# Substitutions in a nanobody designed against a DUF2268 protein

The target is a DUF2268 domain-containing protein from Bacillaceae.

Target sequence: MKVSIAHEYHHSVWTEEYFDPEEPVTVLDNLIFEGKAVMFEKLVYPDYSYIPINRSHILTFWEMIEDDLYKADLERSLEIITGAGNLPYLYGYSEGYKMVESYLNKHPNLTPEEWLGISEDVIFEEGDYLSNY

Starting nanobody, numbered sequentially along the chain: EVQLVESGGGLVQAGGSLRLSCAASGFTSPYPRMYWYRQAPGKEREWVAAIRSRGYTFYADSVKGRFTISRDNSKNTVYLQMNSLKPEDTAVYYCNVKDNPPYVPRQNYWGQGTQVTVSS

Structure prediction before any mutation:
Amino acid sequence: MKVSIAHEYHHSVWTEEYFDPEEPVTVLDNLIFEGKAVMFEKLVYPDYSYIPINRSHILTFWEMIEDDLYKADLERSLEIITGAGNLPYLYGYSEGYKMVESYLNKHPNLTPEEWLGISEDVIFEEGDYLSNY
Amino acid sequence: EVQLVESGGGLVQAGGSLRLSCAASGFTSPYPRMYWYRQAPGKEREWVAAIRSRGYTFYADSVKGRFTISRDNSKNTVYLQMNSLKPEDTAVYYCNVKDNPPYVPRQNYWGQGTQVTVSS
């Protein structure tokens, strides 16, 4: 498939509002960018998504990518997102979604418009995602 | 009210060093992103260095190995240590802070700039 219309709409709105081509973009930034889009897709079309969410937190896969999180490396981001090599298929989509989910579980009244612009630093740190590993 | 005040610019001979400071106040986010940019006469403003959460730092290729960005959170101050300066480093240097609090779109603040002149 096909990236859903909801997924790409979220990317388009985020890019128009927040993208700055002069800033370094880290692997973590790219994971959360995709995680927000997946969260929006599942919120709007709950029965639709083909992106599998792995509810386990498997340390061996995390260790493969943990040291890359703060590197400004688009190629590595794409490898992690799609699950290249020994990573599970679509690993980064799943991890990014769970990062966003962890934050939103602590802030259940936020609307999609409100959490669209919340920074990756806030999502990851205030969501306390790293405590799963 | 967000304020950014740069200092430390001046005239220095090639091979010399300068340390720029940017005192930042009025931010509400626990995770501001802090940057240095520069603009030489007749050129577009270019990114130089960034410091992000957990203290991770990033540098433009032209300054990598010569410049060091750092932050003192107790003083809300970001620094740029510039070593092995070259005439090509001559520019106005700008402090930039992106304040990303919850529920608020990005907030992008610029300082007034400080002149660095490197003579040969």

All structures and outcomes here are predicted computationally, not measured by experiment.

## Trial 1: R54->H + N100->G + Y103->G

R54->H + N100->G + Y103->G is strongly favored by the calculation over the starting design and becomes the baseline. In CDR2, H54 still rests on target Y70, and a hydrogen bond replaces the salt bridge to target E125. In CDR3, G100 gives up packing against target S119. Binder Y103 only grazes the surface, whereas G103 makes a backbone hydrogen bond to the target's own Y103.

Elsewhere, binder P102 and P105 gain packing on target E126 and E114, respectively, and target E23 trades a salt bridge with binder R33 for a hydrogen bond with binder Y37. The flexible glycines may let CDR3 settle closer, but no substitution can be credited alone.

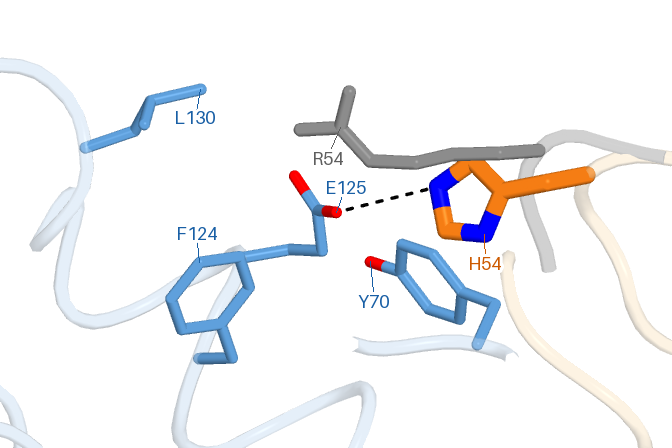
R54->H beside target Y70 and E125, with the old side chain in gray, the new one in orange and target residues in blue. Throughout, dashed lines are the polar contacts of just the one model drawn; the description keeps to bonds found in a majority of the models.

## Trial 2: R33->Y + F58->W + P105->Q

The calculation strongly disfavors R33->Y + F58->W + P105->Q, so the baseline stands. In the baseline, binder R33 forms salt bridges with target D29, E120 and D121, binder F58 covers target P24, T26 and A72, and binder P105 lies against target E114 and G117. The variant cannot be placed reliably. Removing a positive charge from an acidic patch is one plausible cause.

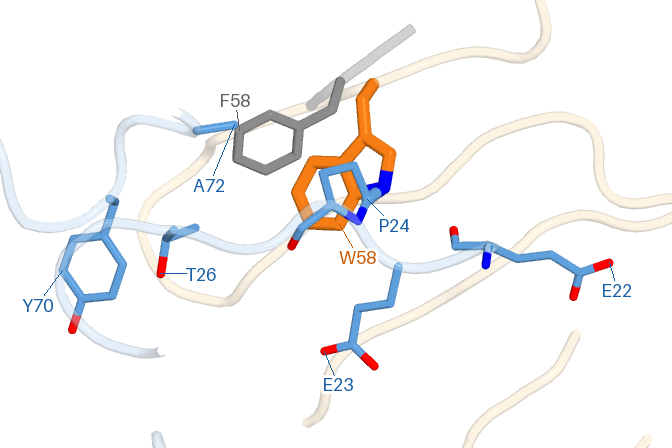
F58->W near target P24, T26, Y70 and A72.

## Trial 3: F58->Y + R106->E

F58->Y + R106->E is favored, and both substitutions pass into the baseline. In CDR2, Y58 keeps the ring's packing on target P24, T26 and A72 and adds a hydrogen bond to the backbone of target Y70, presumably through its hydroxyl. In CDR3, E106 retains a backbone hydrogen bond with target G117 but loses the arginine's packing on target Y18 and S119 and its salt bridge to target E120.

Binder S53 and H54 gain hydrogen bonds to target D121 and Y70, respectively, while binder R33 releases target D29. The added hydroxyl is a reasonable explanation, though it is not tested alone.

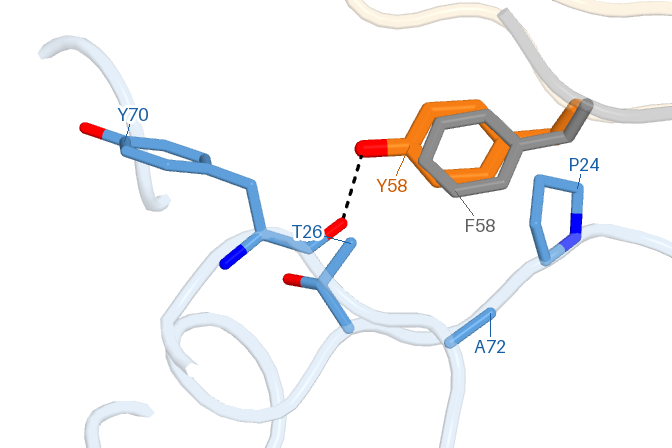
F58->Y with target P24, T26, Y70 and A72.

## Trial 4: R52->F + S53->L + P101->I

R52->F + S53->L + P101->I is strongly disfavored and is dropped. No dependable model of the complex results. In the baseline, binder R52 pairs with target D29 and D121, binder S53 hydrogen-bonds to the same D121, and binder P101 has no consistent contact. Hydrophobic side chains cannot replace those polar interactions, which may leave the aspartates poorly compensated.

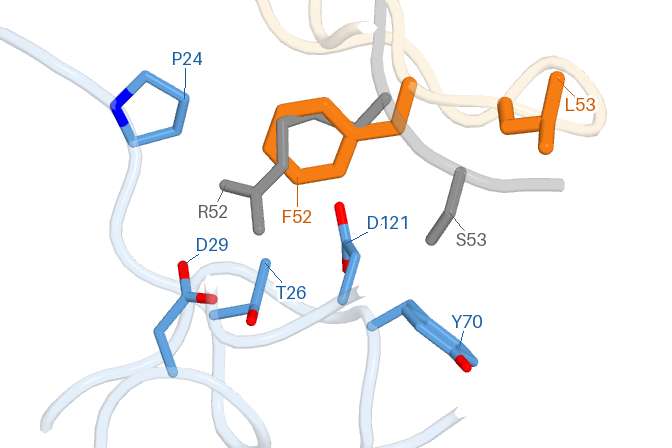
R52->F + S53->L drawn on the baseline pose, near target D29, Y70 and D121.

## Trial 5: M34->Y + S53->L

The calculation is essentially indifferent to M34->Y + S53->L, and the baseline is kept. Neither residue at CDR1 position 34 engages the target steadily. Binder L53 exchanges the serine's hydrogen bond for packing on target D121 and E125, and binder H54 loses its hydrogen bond to that glutamate. Leucine thus appears tolerated, which points to the other substitutions in trial 4.

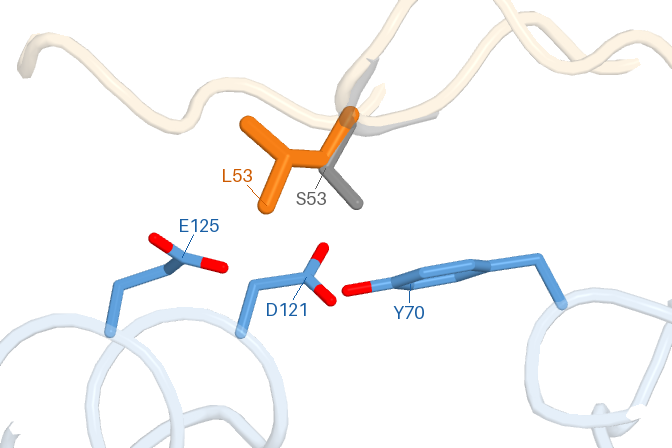
S53->L beside target Y70, D121 and E125.

## Trial 6: S53->L + G55->D

S53->L + G55->D comes out about level with the baseline and is not adopted. Binder L53 lies against target Y70, D121 and E125 in place of the serine's hydrogen bond, while binder position 55 has no lasting contact before or after. Binder H54 loses its hydrogen bonds to target Y70 and E125, so the added packing may simply offset lost polar contacts.

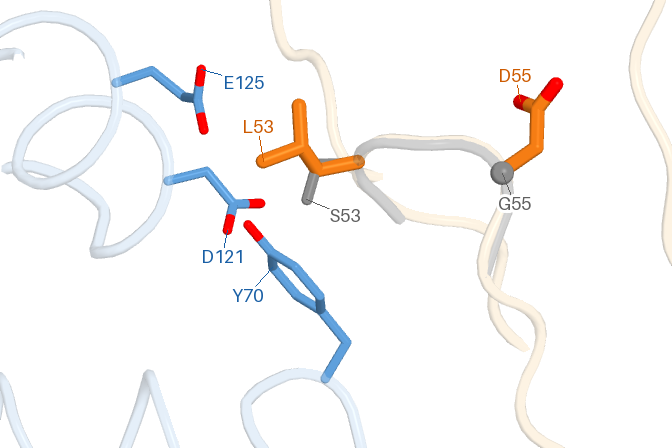
S53->L + G55->D near target Y70, D121 and E125.

## Trial 7: Y58->R + G100->T

Y58->R + G100->T is heavily disfavored by the calculation. The variant has no trustworthy placement, so only the old contacts offer clues. Arginine at binder position 58 removes the ring that covers target P24, T26 and A72. Binder G100 merely brushes target V122, but a branched threonine could restrict the shape of CDR3.

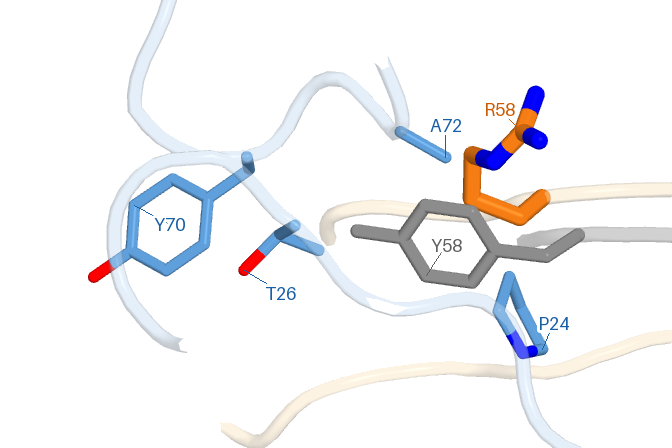
Y58->R among target P24, T26, Y70 and A72.

## Trial 8: P30->Y + A50->L + R52->K

Relative to the baseline, P30->Y + A50->L + R52->K is disfavored. Binder Y30 loses the proline's faint contact with target E126, and binder L50 sits on target P24 as alanine does. Binder K52 keeps the salt bridge to target D29 but not to target D121, and binder R33 loses its bridge to target E120. Arginine's broad guanidinium group may span two carboxylates better than lysine's single amine.

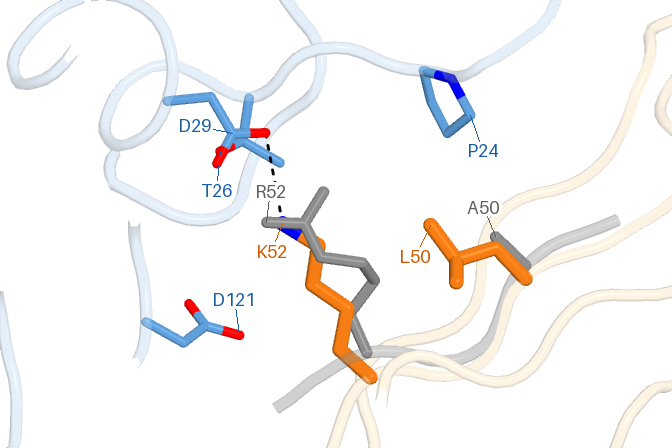
A50->L + R52->K with target P24, T26, D29 and D121.

## Trial 9: G103->R + P105->H

The calculation strongly disfavors G103->R + P105->H. In the baseline, the backbone of binder G103 bonds to target Y103, and binder P105 rests on target E114 and G117. The variant yields no reliable complex. Glycine and proline both have distinctive backbone preferences, so replacing them may disturb the CDR3 conformation behind these contacts.

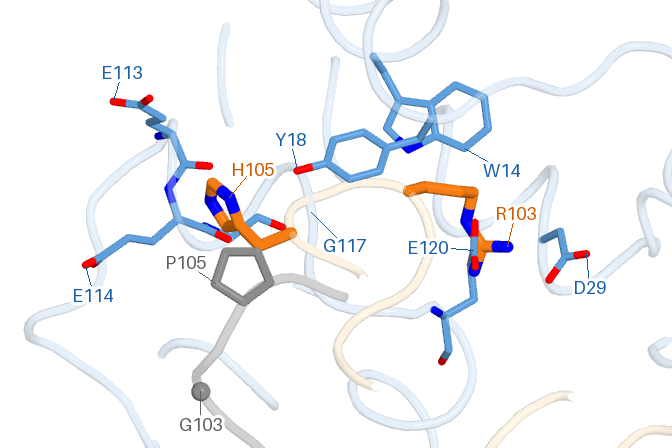
G103->R + P105->H drawn on the baseline pose, near target Y18, E114, G117 and E120.

## Trial 10: S53->L + E106->V

S53->L + E106->V makes little difference, leaving the baseline in place. Binder L53 again swaps a hydrogen bond for packing on target D121 and E125, and binder H54 loses its bond to the latter. Binder V106 adds packing on target Y18 and preserves the backbone hydrogen bond with target G117. That bond persists with arginine, glutamate and valine, which may explain some latitude in this side chain.

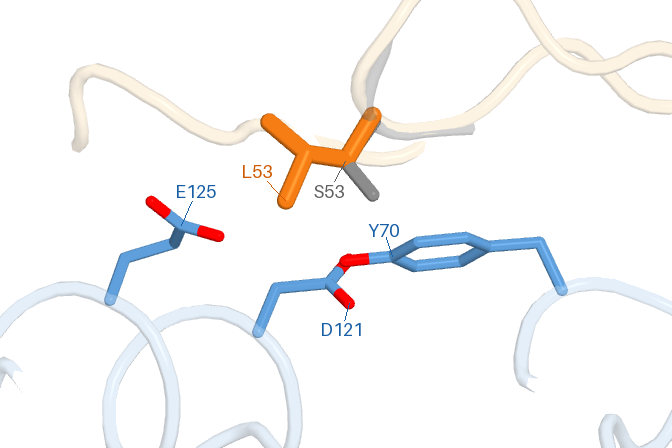
S53->L next to target Y70, D121 and E125.

## Trial 11: Y31->N + A50->W + Y56->W

Y31->N + A50->W + Y56->W is disfavored by a wide margin. In CDR1, Y31 lies along target helix residues D121, V122, E125 and E126 and hydrogen-bonds to the last, whereas N31 holds no stable contact. Binder W50 and W56 keep their positions' packing on target P24 and Y70, respectively, but binder Y37, W47 and Y58 each lose a contact. Removal of the tyrosine probably matters, and the bulk of W50 may also displace its neighbors.

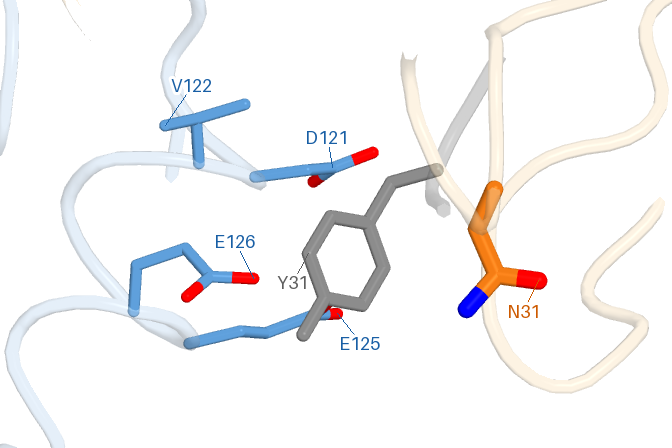
Y31->N beside target D121, V122, E125 and E126.

## Trial 12: A50->W + H54->R + P102->N

With A50->W + H54->R + P102->N, the design is strongly disfavored. Binder R54 restores the starting salt bridge to target E125, while binder N102 loses the proline's packing on target E126. Binder W50 still meets target P24, but binder Y37 separates from target E23 and binder Y58 from target A72. Similar losses in trial 11 suggest crowding by the tryptophan, without proving it.

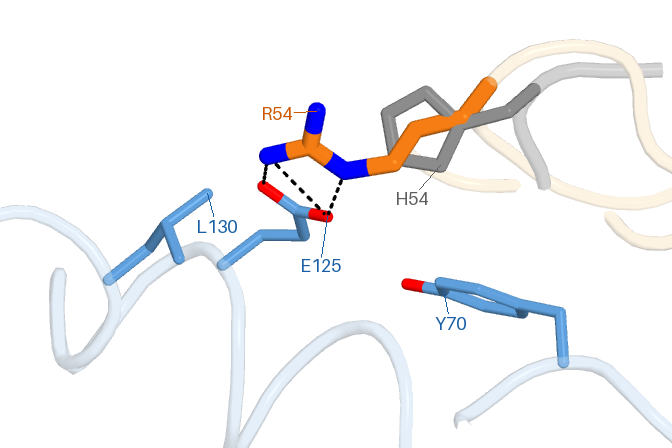
H54->R near target Y70, E125 and L130.

## Trial 13: S29->Y + R33->P

The calculation heavily disfavors S29->Y + R33->P. Binder Y29 packs on target V122 and E126, where serine hardly reaches the surface. Binder P33, however, forfeits the salt bridges to target E120 and D121, and binder Y31 loses its packing on target D121, V122 and E125. Proline may both remove a useful charge and distort CDR1.

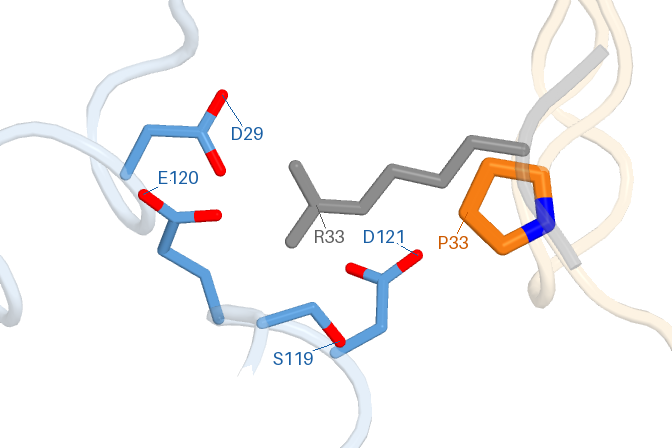
R33->P with target D29, S119, E120 and D121.

## Trial 14: R33->P + Y35->H

R33->P + Y35->H is also strongly disfavored. Binder H35 packs on target E23 as tyrosine does, but binder P33 only skims target D121, and binder Y31 sheds the same packing as in trial 13. The recurrence alongside a different substitution implicates the proline.

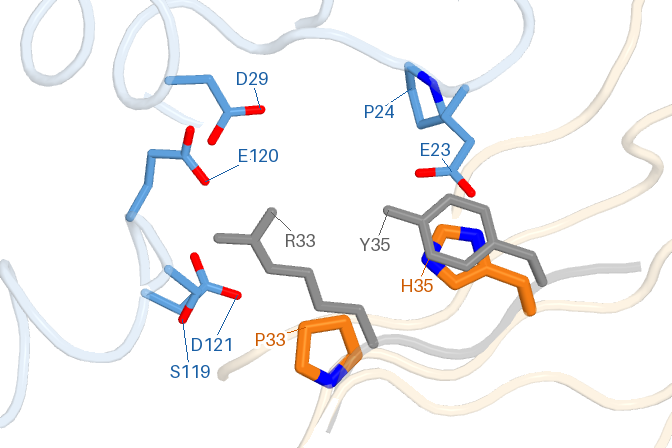
R33->P + Y35->H near target E23, D29, E120 and D121.

## Trial 15: A50->E + G103->Y

A50->E + G103->Y is disfavored by the calculation. Restoring tyrosine at binder position 103 replaces the backbone hydrogen bond with glancing contacts to target Y103, L110 and I118. Binder E50 stays on target P24 but brings negative charge toward an acidic surface, and binder R52 and S53 lose their polar contacts with target D121. Either substitution could account for the result.

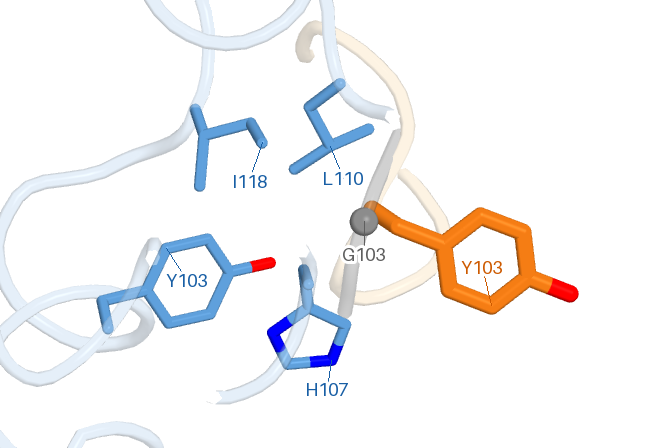
Binder G103->Y beside target Y103, H107, L110 and I118.

## The resulting design

The best design is that of trial 3, which carries R54->H + F58->Y + N100->G + Y103->G + R106->E. It is strongly favored over the start, and its interface is predicted with confidence.

Final sequence: EVQLVESGGGLVQAGGSLRLSCAASGFTSPYPRMYWYRQAPGKEREWVAAIRSHGYTYYADSVKGRFTISRDNSKNTVYLQMNSLKPEDTAVYYCNVKDGPPGVPEQNYWGQGTQVTVSS

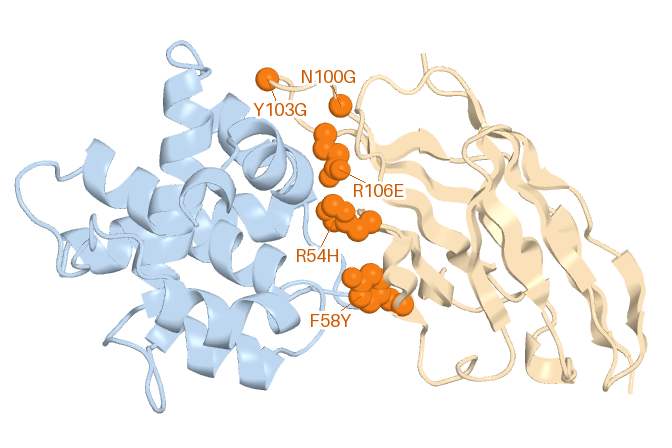
The whole final complex, with the target in pale blue, the binder in pale orange and side chains that differ from the start as orange spheres.

## What the predictions favor against this target

The predictions favor positive charge aimed at specific acidic residues: binder R33 at target E120 and D121, binder R52 at target D29 and D121, and binder K98 at target E23. Extra charge is not generally rewarded, since variants introducing arginine at binder position 54, 58 or 103 are all disfavored.

Aromatic side chains supply much of the packing. Binder Y31 lies on the helix around target V122, binder Y35, Y37 and W47 meet the loop around target E23, and binder H54, Y56 and Y58 gather at target Y70. In CDR3, the favored pattern has glycines at 100 and 103 and prolines at 102 and 105. Binder position 53 accepts serine or leucine, and position 106 glutamate or valine.

The calculations argue against replacing binder Y31, R33 or R52, putting a bulky or acidic residue in place of binder A50, and enlarging the CDR3 glycines. Because every trial combines substitutions, these preferences for single positions remain inferences.